# Antibody Fv mutants against galactosyldiacylglycerol synthase

The target is galactosyldiacylglycerol synthase from Chloroflexota.

Target sequence: MEYKIYNNESGELLGAINDTEMASLTSLLEEESAEDRDYYITADTVDYLEANGADAALVALLRKAVGGADGVEIRWSRAG

Starting Fv, numbered sequentially along each chain: VH: EVTLKESGPALVKPTQTLTLTCTFSGFPDPKAMGHLGWIRQPPGKALEWLANIEHHGVTIYNPSLKNRLTISKDTSKNQVVLTMTNMDPVDTATYYCARFRPWSGNVWGQGTMVTVSS VL: DIQMTQSPSSLSASVGDRVTITCLASEDIDDYLAWYQQKPGKAPKLLIYAADALDSGVPSRFSGSGSGTDYTLTISSLQPEDFATYYCQQLMDLRFTFGGGTKVEIK

Every structure and effect on binding here is computed rather than measured, and reflects how a structure prediction model judges the interface.

## Mutant 1

How does the starting design respond to heavy-chain H to S at position 56 and W to S at position 103?

Result: Predicted binding is about the same, so the start remains the working design. Heavy-chain S56 loses the histidine's hydrogen bond to target E9 and its packing against Y40. Heavy-chain S103 gives up target D36 but hydrogen-bonds to D38 and the R37 backbone. The pose shifts, and gains may offset losses.

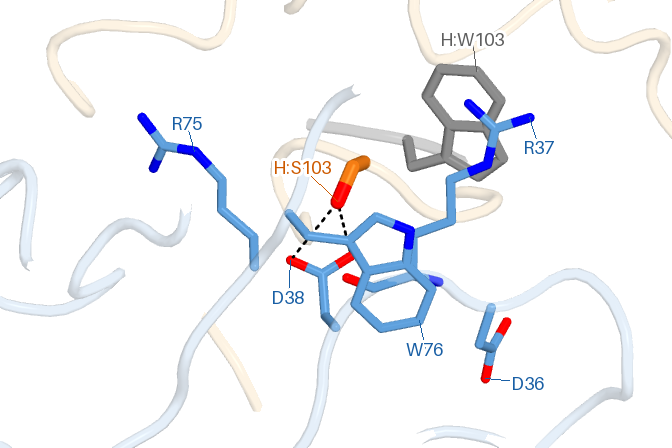
Heavy-chain W to S at position 103, with the old side chain gray, the new one orange and target D36, R37, D38, R75 and W76 blue. Here and below, any dashes link polar atoms that lie close in one sampled model; the text goes by what most predictions agree on, which may be fewer bonds.

## Mutant 2

What follows from heavy-chain K to R at position 31, E to G at position 54 and W to S at position 103?

Result: The mutant is predicted to bind better and becomes the working design. Heavy-chain R31 rests against target Y40, which the lysine only grazes, and heavy-chain S103 again bonds to target R37 and D38. Heavy-chain G54 removes a negative charge beside target E9. Relief of that repulsion plausibly helps, although no mutation is tested alone.

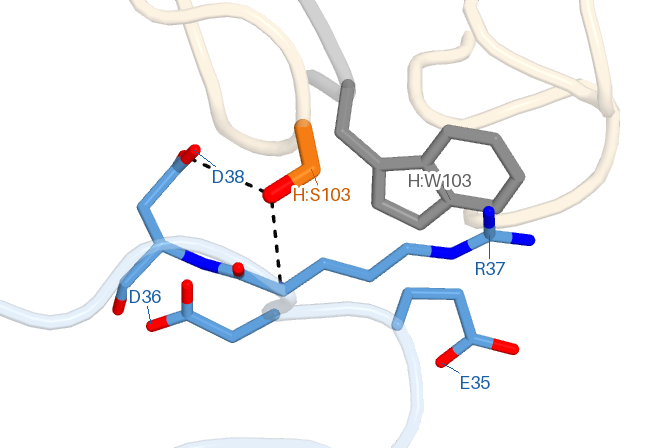
Heavy-chain W to S at position 103, beside target E35, D36, R37 and D38.

## Mutant 3

What is the effect of light-chain D to G at position 31, A to K at position 53 and M to F at position 92?

Result: The modelled interaction gets weaker. Light-chain G31 cannot make the aspartate's salt bridge to target R37, and light-chain K53 has less contact with target E35 than alanine does. Light-chain F92 keeps the backbone hydrogen bond to target R75. The missing salt bridge is a reasonable suspect.

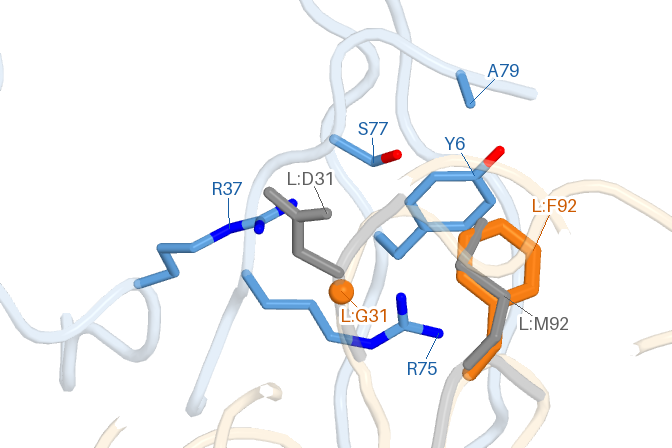
Light-chain M to F at position 92 and D to G at position 31, with target Y6, R37 and R75.

## Mutant 4

How does heavy-chain G to D at position 54 fare with light-chain Y to F at position 49?

Result: The pair is far inferior by the score. No reliable complex is predicted, so contacts cannot explain why. Heavy-chain D54 may restore repulsion with target E9, while light-chain F49 removes a framework hydroxyl near target S33 and E35. Either could contribute.

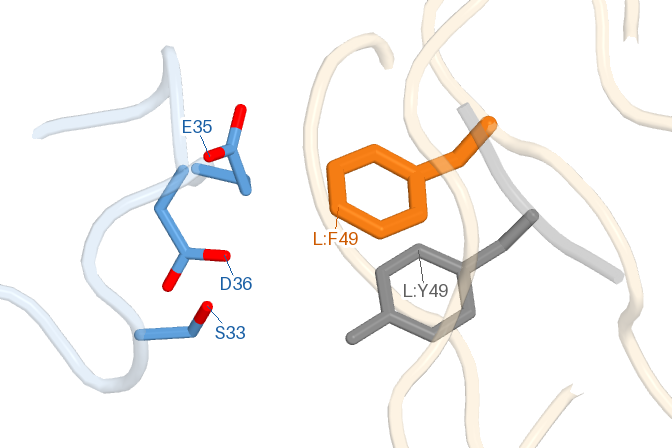
Light-chain Y to F at position 49, near target S33, E35 and D36.

## Mutant 5

What happens with heavy-chain R to S at position 101 and P to A at position 102, plus light-chain Y to K at position 49?

Result: Predicted binding is much worse, and the Fv's placement becomes uncertain. In the working design's CDR-H3, R101 forms salt bridges with target D38 and E73, while heavy-chain P102 lies against target N8 and R75. Losing that charge and fit is probably costly, though the framework lysine may also matter.

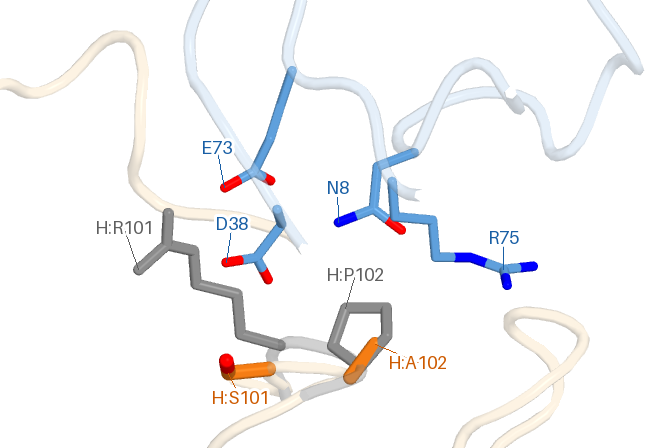
Heavy-chain R to S at position 101 and P to A at position 102, with target N8, D38, E73 and R75.

## Mutant 6

What comes of heavy-chain H to N at position 56 with light-chain A to N at position 50?

Result: The score is about level, and the working design stays. Heavy-chain N56 keeps its contact with target E9 and trades a hydrogen bond to D70 for one to the G71 backbone. Light-chain N50 replaces packing against target E35 with a bond to its backbone. These look like even exchanges.

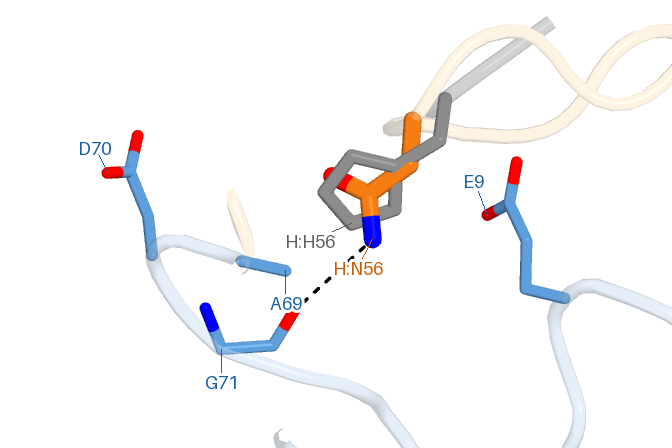
Heavy-chain H to N at position 56, near target E9, D70 and G71.

## Mutant 7

How does heavy-chain H to R at position 56 perform with light-chain M to F at position 92?

Result: The modelled interaction hardly changes, and neither mutation is kept. Heavy-chain R56 forms a salt bridge with target D70, to no evident net benefit. Light-chain residue 92 bonds to target R75 through its own backbone, which may explain why phenylalanine can stand in.

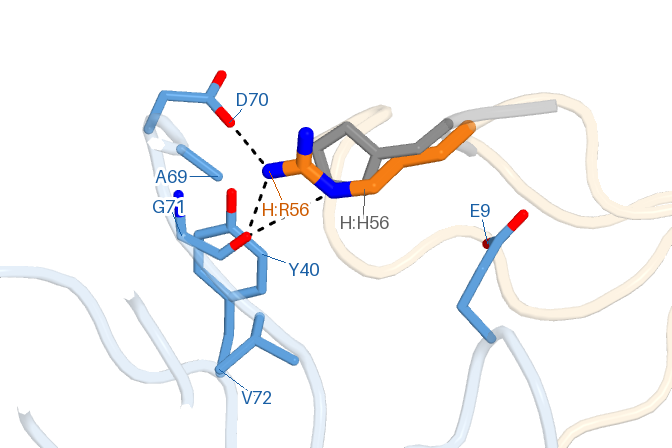
Heavy-chain H to R at position 56, near target E9, Y40, D70 and G71.

## Mutant 8

What follows from heavy-chain R to G at position 31 and S to G at position 103, with light-chain A to G at position 53?

Result: This mutant is predicted to bind worse. The heavy-chain glycines give up packing against target Y40 and hydrogen bonds to R37 and D38, while light-chain G53 loses touch with target E35. Glycine may also loosen the loops, and the individual costs cannot be separated.

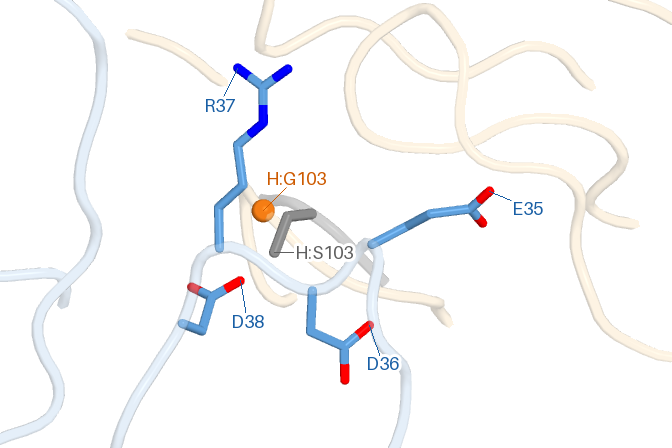
Heavy-chain S to G at position 103, beside target E35, D36, R37 and D38.

## Mutant 9

What does heavy-chain A to M at position 32 do alone?

Result: Predicted binding is essentially unchanged, so alanine stays. Methionine reaches from CDR-H1 to lie against target Y40, whereas alanine only brushes Y40 and E73. There appears to be room for a long side chain, but this nonpolar contact adds little.

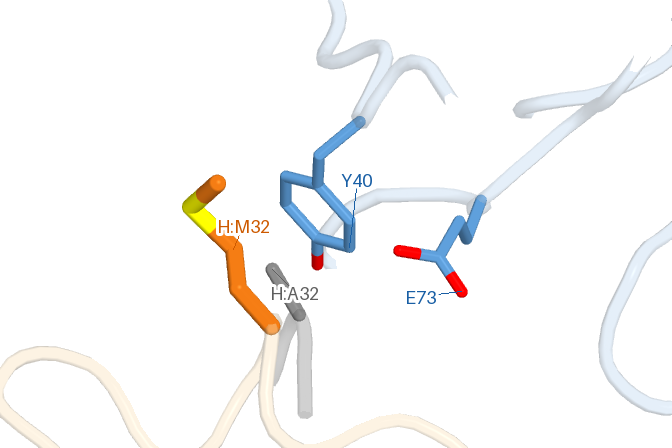
Heavy-chain A to M at position 32, with target Y40 and E73.

## Mutant 10

How do heavy-chain G to N at position 54 and S to Y at position 103 fare together?

Result: The modelled interaction gets much weaker, with no dependable pose to inspect. Tyrosine may disrupt the serine's hydrogen bonds to target R37 and D38, or asparagine may fit poorly beside target E9. Asparagine is neutral, so the charge repulsion proposed for mutant 4 cannot account for this result.

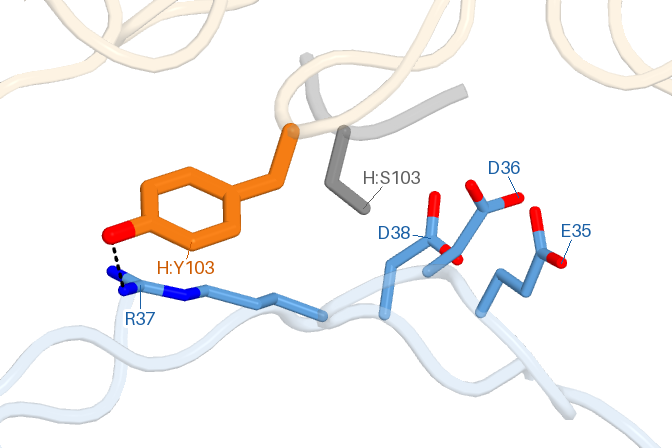
Heavy-chain S to Y at position 103, beside target E35, D36, R37 and D38.

## Mutant 11

What is the effect of heavy-chain H to K at position 56?

Result: The mutant is comparable by the score and is not kept. Lysine retains the packing and backbone hydrogen bond with target E9, and bonds to the target G71 backbone in place of D70. Together with mutant 7, this suggests that positive charge here offers little, despite the nearby acids.

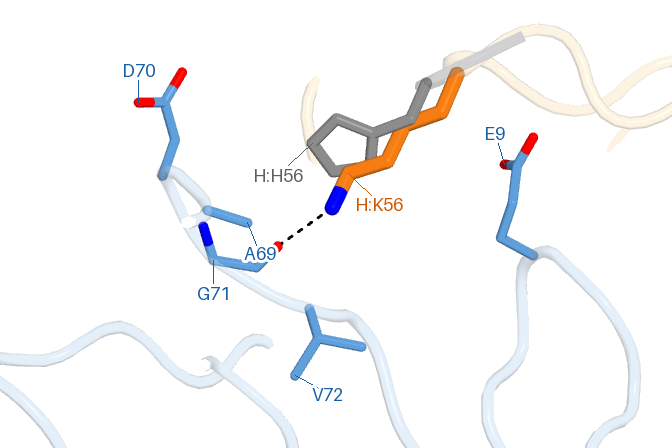
Heavy-chain H to K at position 56, near target E9, D70 and G71.

## Mutant 12

What happens with heavy-chain S to W at position 103 and light-chain A to K at position 53?

Result: The pair is superior by the score, and both mutations enter the working design. Heavy-chain W103 exchanges the serine's hydrogen bonds for packing against target D36 and R37. Light-chain K53 only skims target E35, though their charges are complementary. The broad ring or longer-range attraction could help, but the contacts do not settle which.

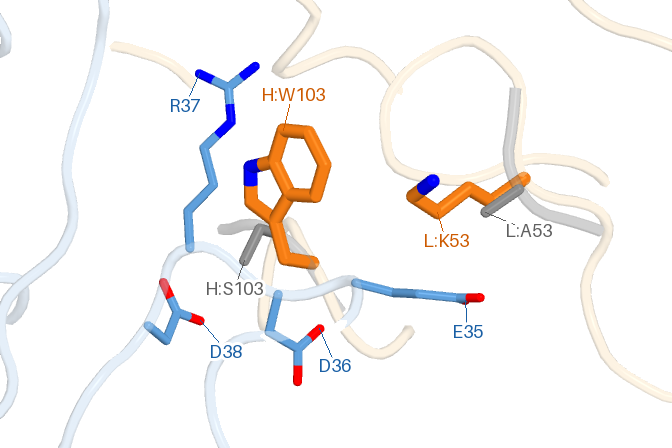
Heavy-chain S to W at position 103 and light-chain A to K at position 53, with target E35, D36, R37 and D38.

## Mutant 13

What comes of heavy-chain W to N at position 103 with light-chain D to M at position 28?

Result: The Fv is predicted to bind far worse. Heavy-chain N103 makes a backbone hydrogen bond to target D38 but loses the ring's packing against D36 and R37. Light-chain M28 loses contact with target A79, and light-chain D30 and D31 lose their salt bridges to target R78. The disruption thus appears to spread beyond the mutated sites.

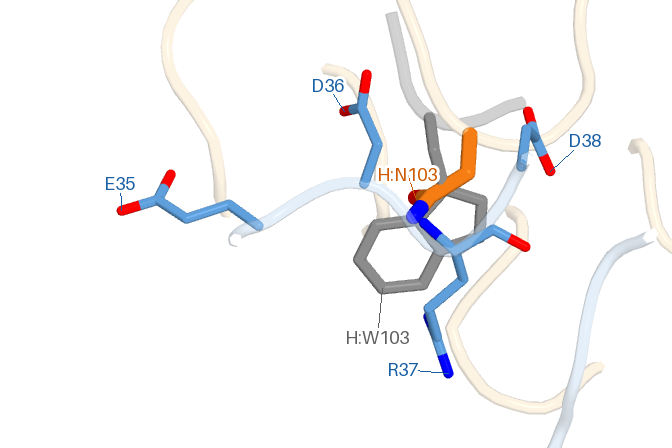
Heavy-chain W to N at position 103, beside target E35, D36, R37 and D38.

## Mutant 14

What follows from heavy-chain H to K at position 35 and W to K at position 103, plus light-chain D to Y at position 30?

Result: The combination is far inferior by the score and yields no trustworthy pose. In the working design, heavy-chain H35 bonds to the target backbone at N8 and E9, heavy-chain W103 covers target D36 and R37, and light-chain D30 pairs with target R37 and R78. Any of these substitutions could explain the drop.

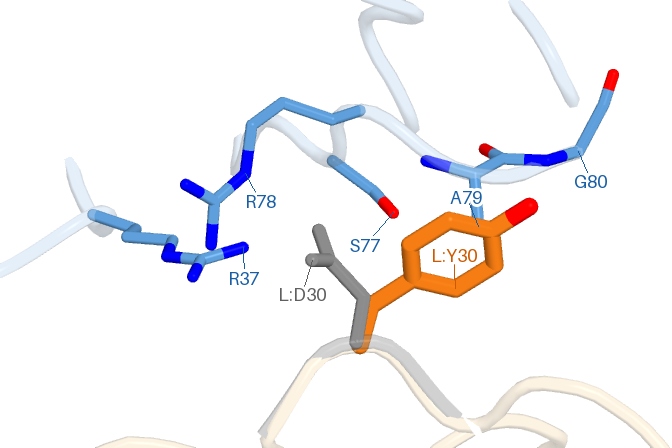
Light-chain D to Y at position 30, laid onto the earlier design's pose, with target R37, S77 and R78.

## Mutant 15

What does light-chain Y to N at position 32 do alone?

Result: The modelled interaction becomes much weaker. The tyrosine lies against target R37 and R75 and hydrogen-bonds to the W76 backbone, while asparagine manages only a bond to R75. Light-chain D30 and D31 also lose their salt bridges to target R78, suggesting that the ring both supports the arginines and positions CDR-L1.

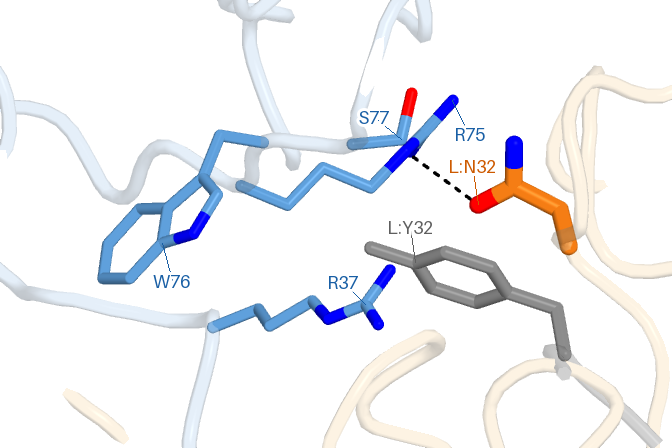
Light-chain Y to N at position 32, with target R37, R75, W76 and S77.

## Mutant 16

How does heavy-chain V to I at position 58 perform with light-chain D to Y at position 28?

Result: Predicted binding is better, and both mutations are carried forward. Heavy-chain I58 keeps the valine's contacts with target E9 and S10. Light-chain Y28 rests on target G80, whereas the aspartate meets A79. Larger side chains may fit these loop surfaces more closely, but the contacts change too little to assign credit.

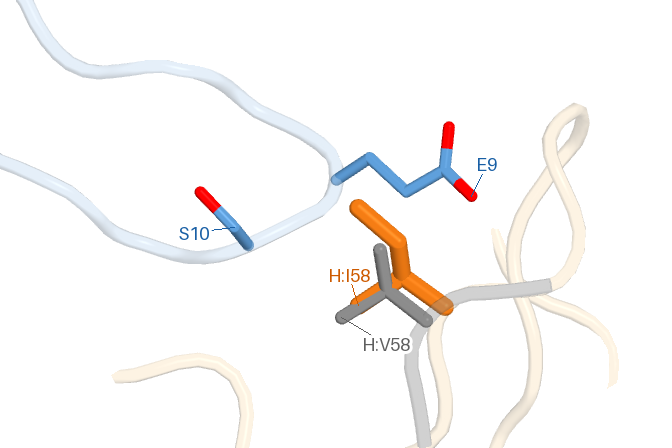
Heavy-chain V to I at position 58, beside target E9 and S10.

## Mutant 17

What is the effect of light-chain D to S at position 30?

Result: The mutant is predicted to bind much worse and cannot be placed reliably. The aspartate forms salt bridges with target R37 and R78 and a hydrogen bond to the R78 backbone. Serine is shorter and uncharged, so this isolated mutation points to the carboxylate as an anchor.

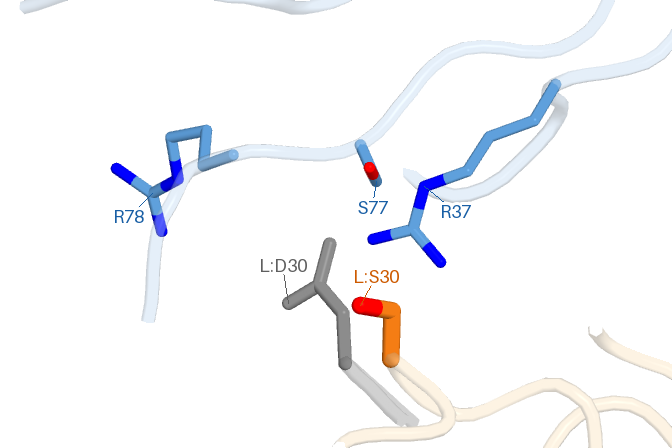
Light-chain D to S at position 30, with target R37, S77 and R78.

## Mutant 18

What does heavy-chain A to R at position 32 do alone?

Result: The modelled interaction gets stronger, and arginine joins the working design. Where alanine makes no lasting contact, arginine lies against target D38 and Y40, bonds to the D38 backbone and forms a salt bridge with E73. Methionine also reaches Y40 in an earlier background without benefit, so the charged, hydrogen-bonding tip probably makes the difference.

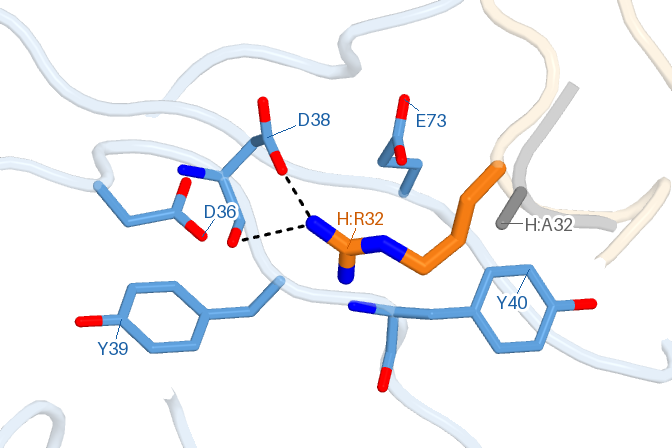
Heavy-chain A to R at position 32, with target D38, Y40 and E73.

## What this target wants from a binder

Mutant 18 is the best design overall and is far superior to the start by the score. It differs by heavy-chain R31, R32, G54 and I58, and light-chain Y28 and K53.

Final Fv: VH: EVTLKESGPALVKPTQTLTLTCTFSGFPDPRRMGHLGWIRQPPGKALEWLANIGHHGITIYNPSLKNRLTISKDTSKNQVVLTMTNMDPVDTATYYCARFRPWSGNVWGQGTMVTVSS VL: DIQMTQSPSSLSASVGDRVTITCLASEYIDDYLAWYQQKPGKAPKLLIYAADKLDSGVPSRFSGSGSGTDYTLTISSLQPEDFATYYCQQLMDLRFTFGGGTKVEIK

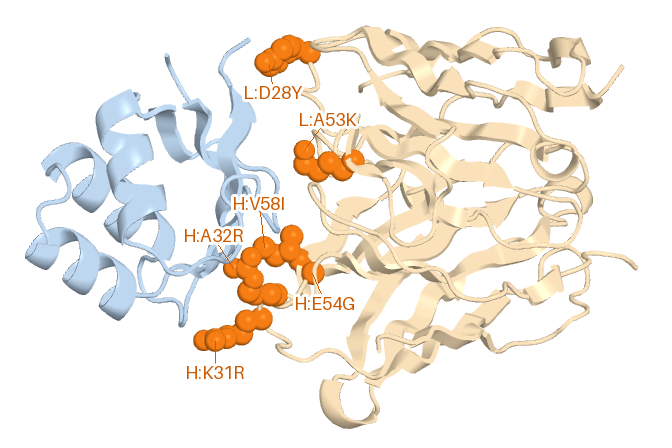
The final complex, with the target pale blue, the binder pale orange and side chains that differ from the start as orange spheres.

Against target R37, R75 and R78, the predictions favor an acidic and aromatic CDR-L1. Light-chain D30 and Y32 have the clearest support, with light-chain D31 a likely helper. Against target D38 and E73, they favor arginine at heavy-chain position 32 and, on less direct evidence, 101.

Around target N8, E9 and S10, the favored designs carry heavy-chain H35 for backbone hydrogen bonding, a minimal G54 and a branched, nonpolar I58. Further packing comes from heavy-chain R31, P102 and W103 and light-chain Y28 and K53, all tested only in combinations. Heavy-chain position 56 accepts several polar side chains.

The predictions argue against removing the light-chain D30 charge or Y32 ring. More tentatively, they discourage acids or asparagine at heavy-chain position 54, replacing light-chain Y49, and trimming several contacting side chains to glycine at once.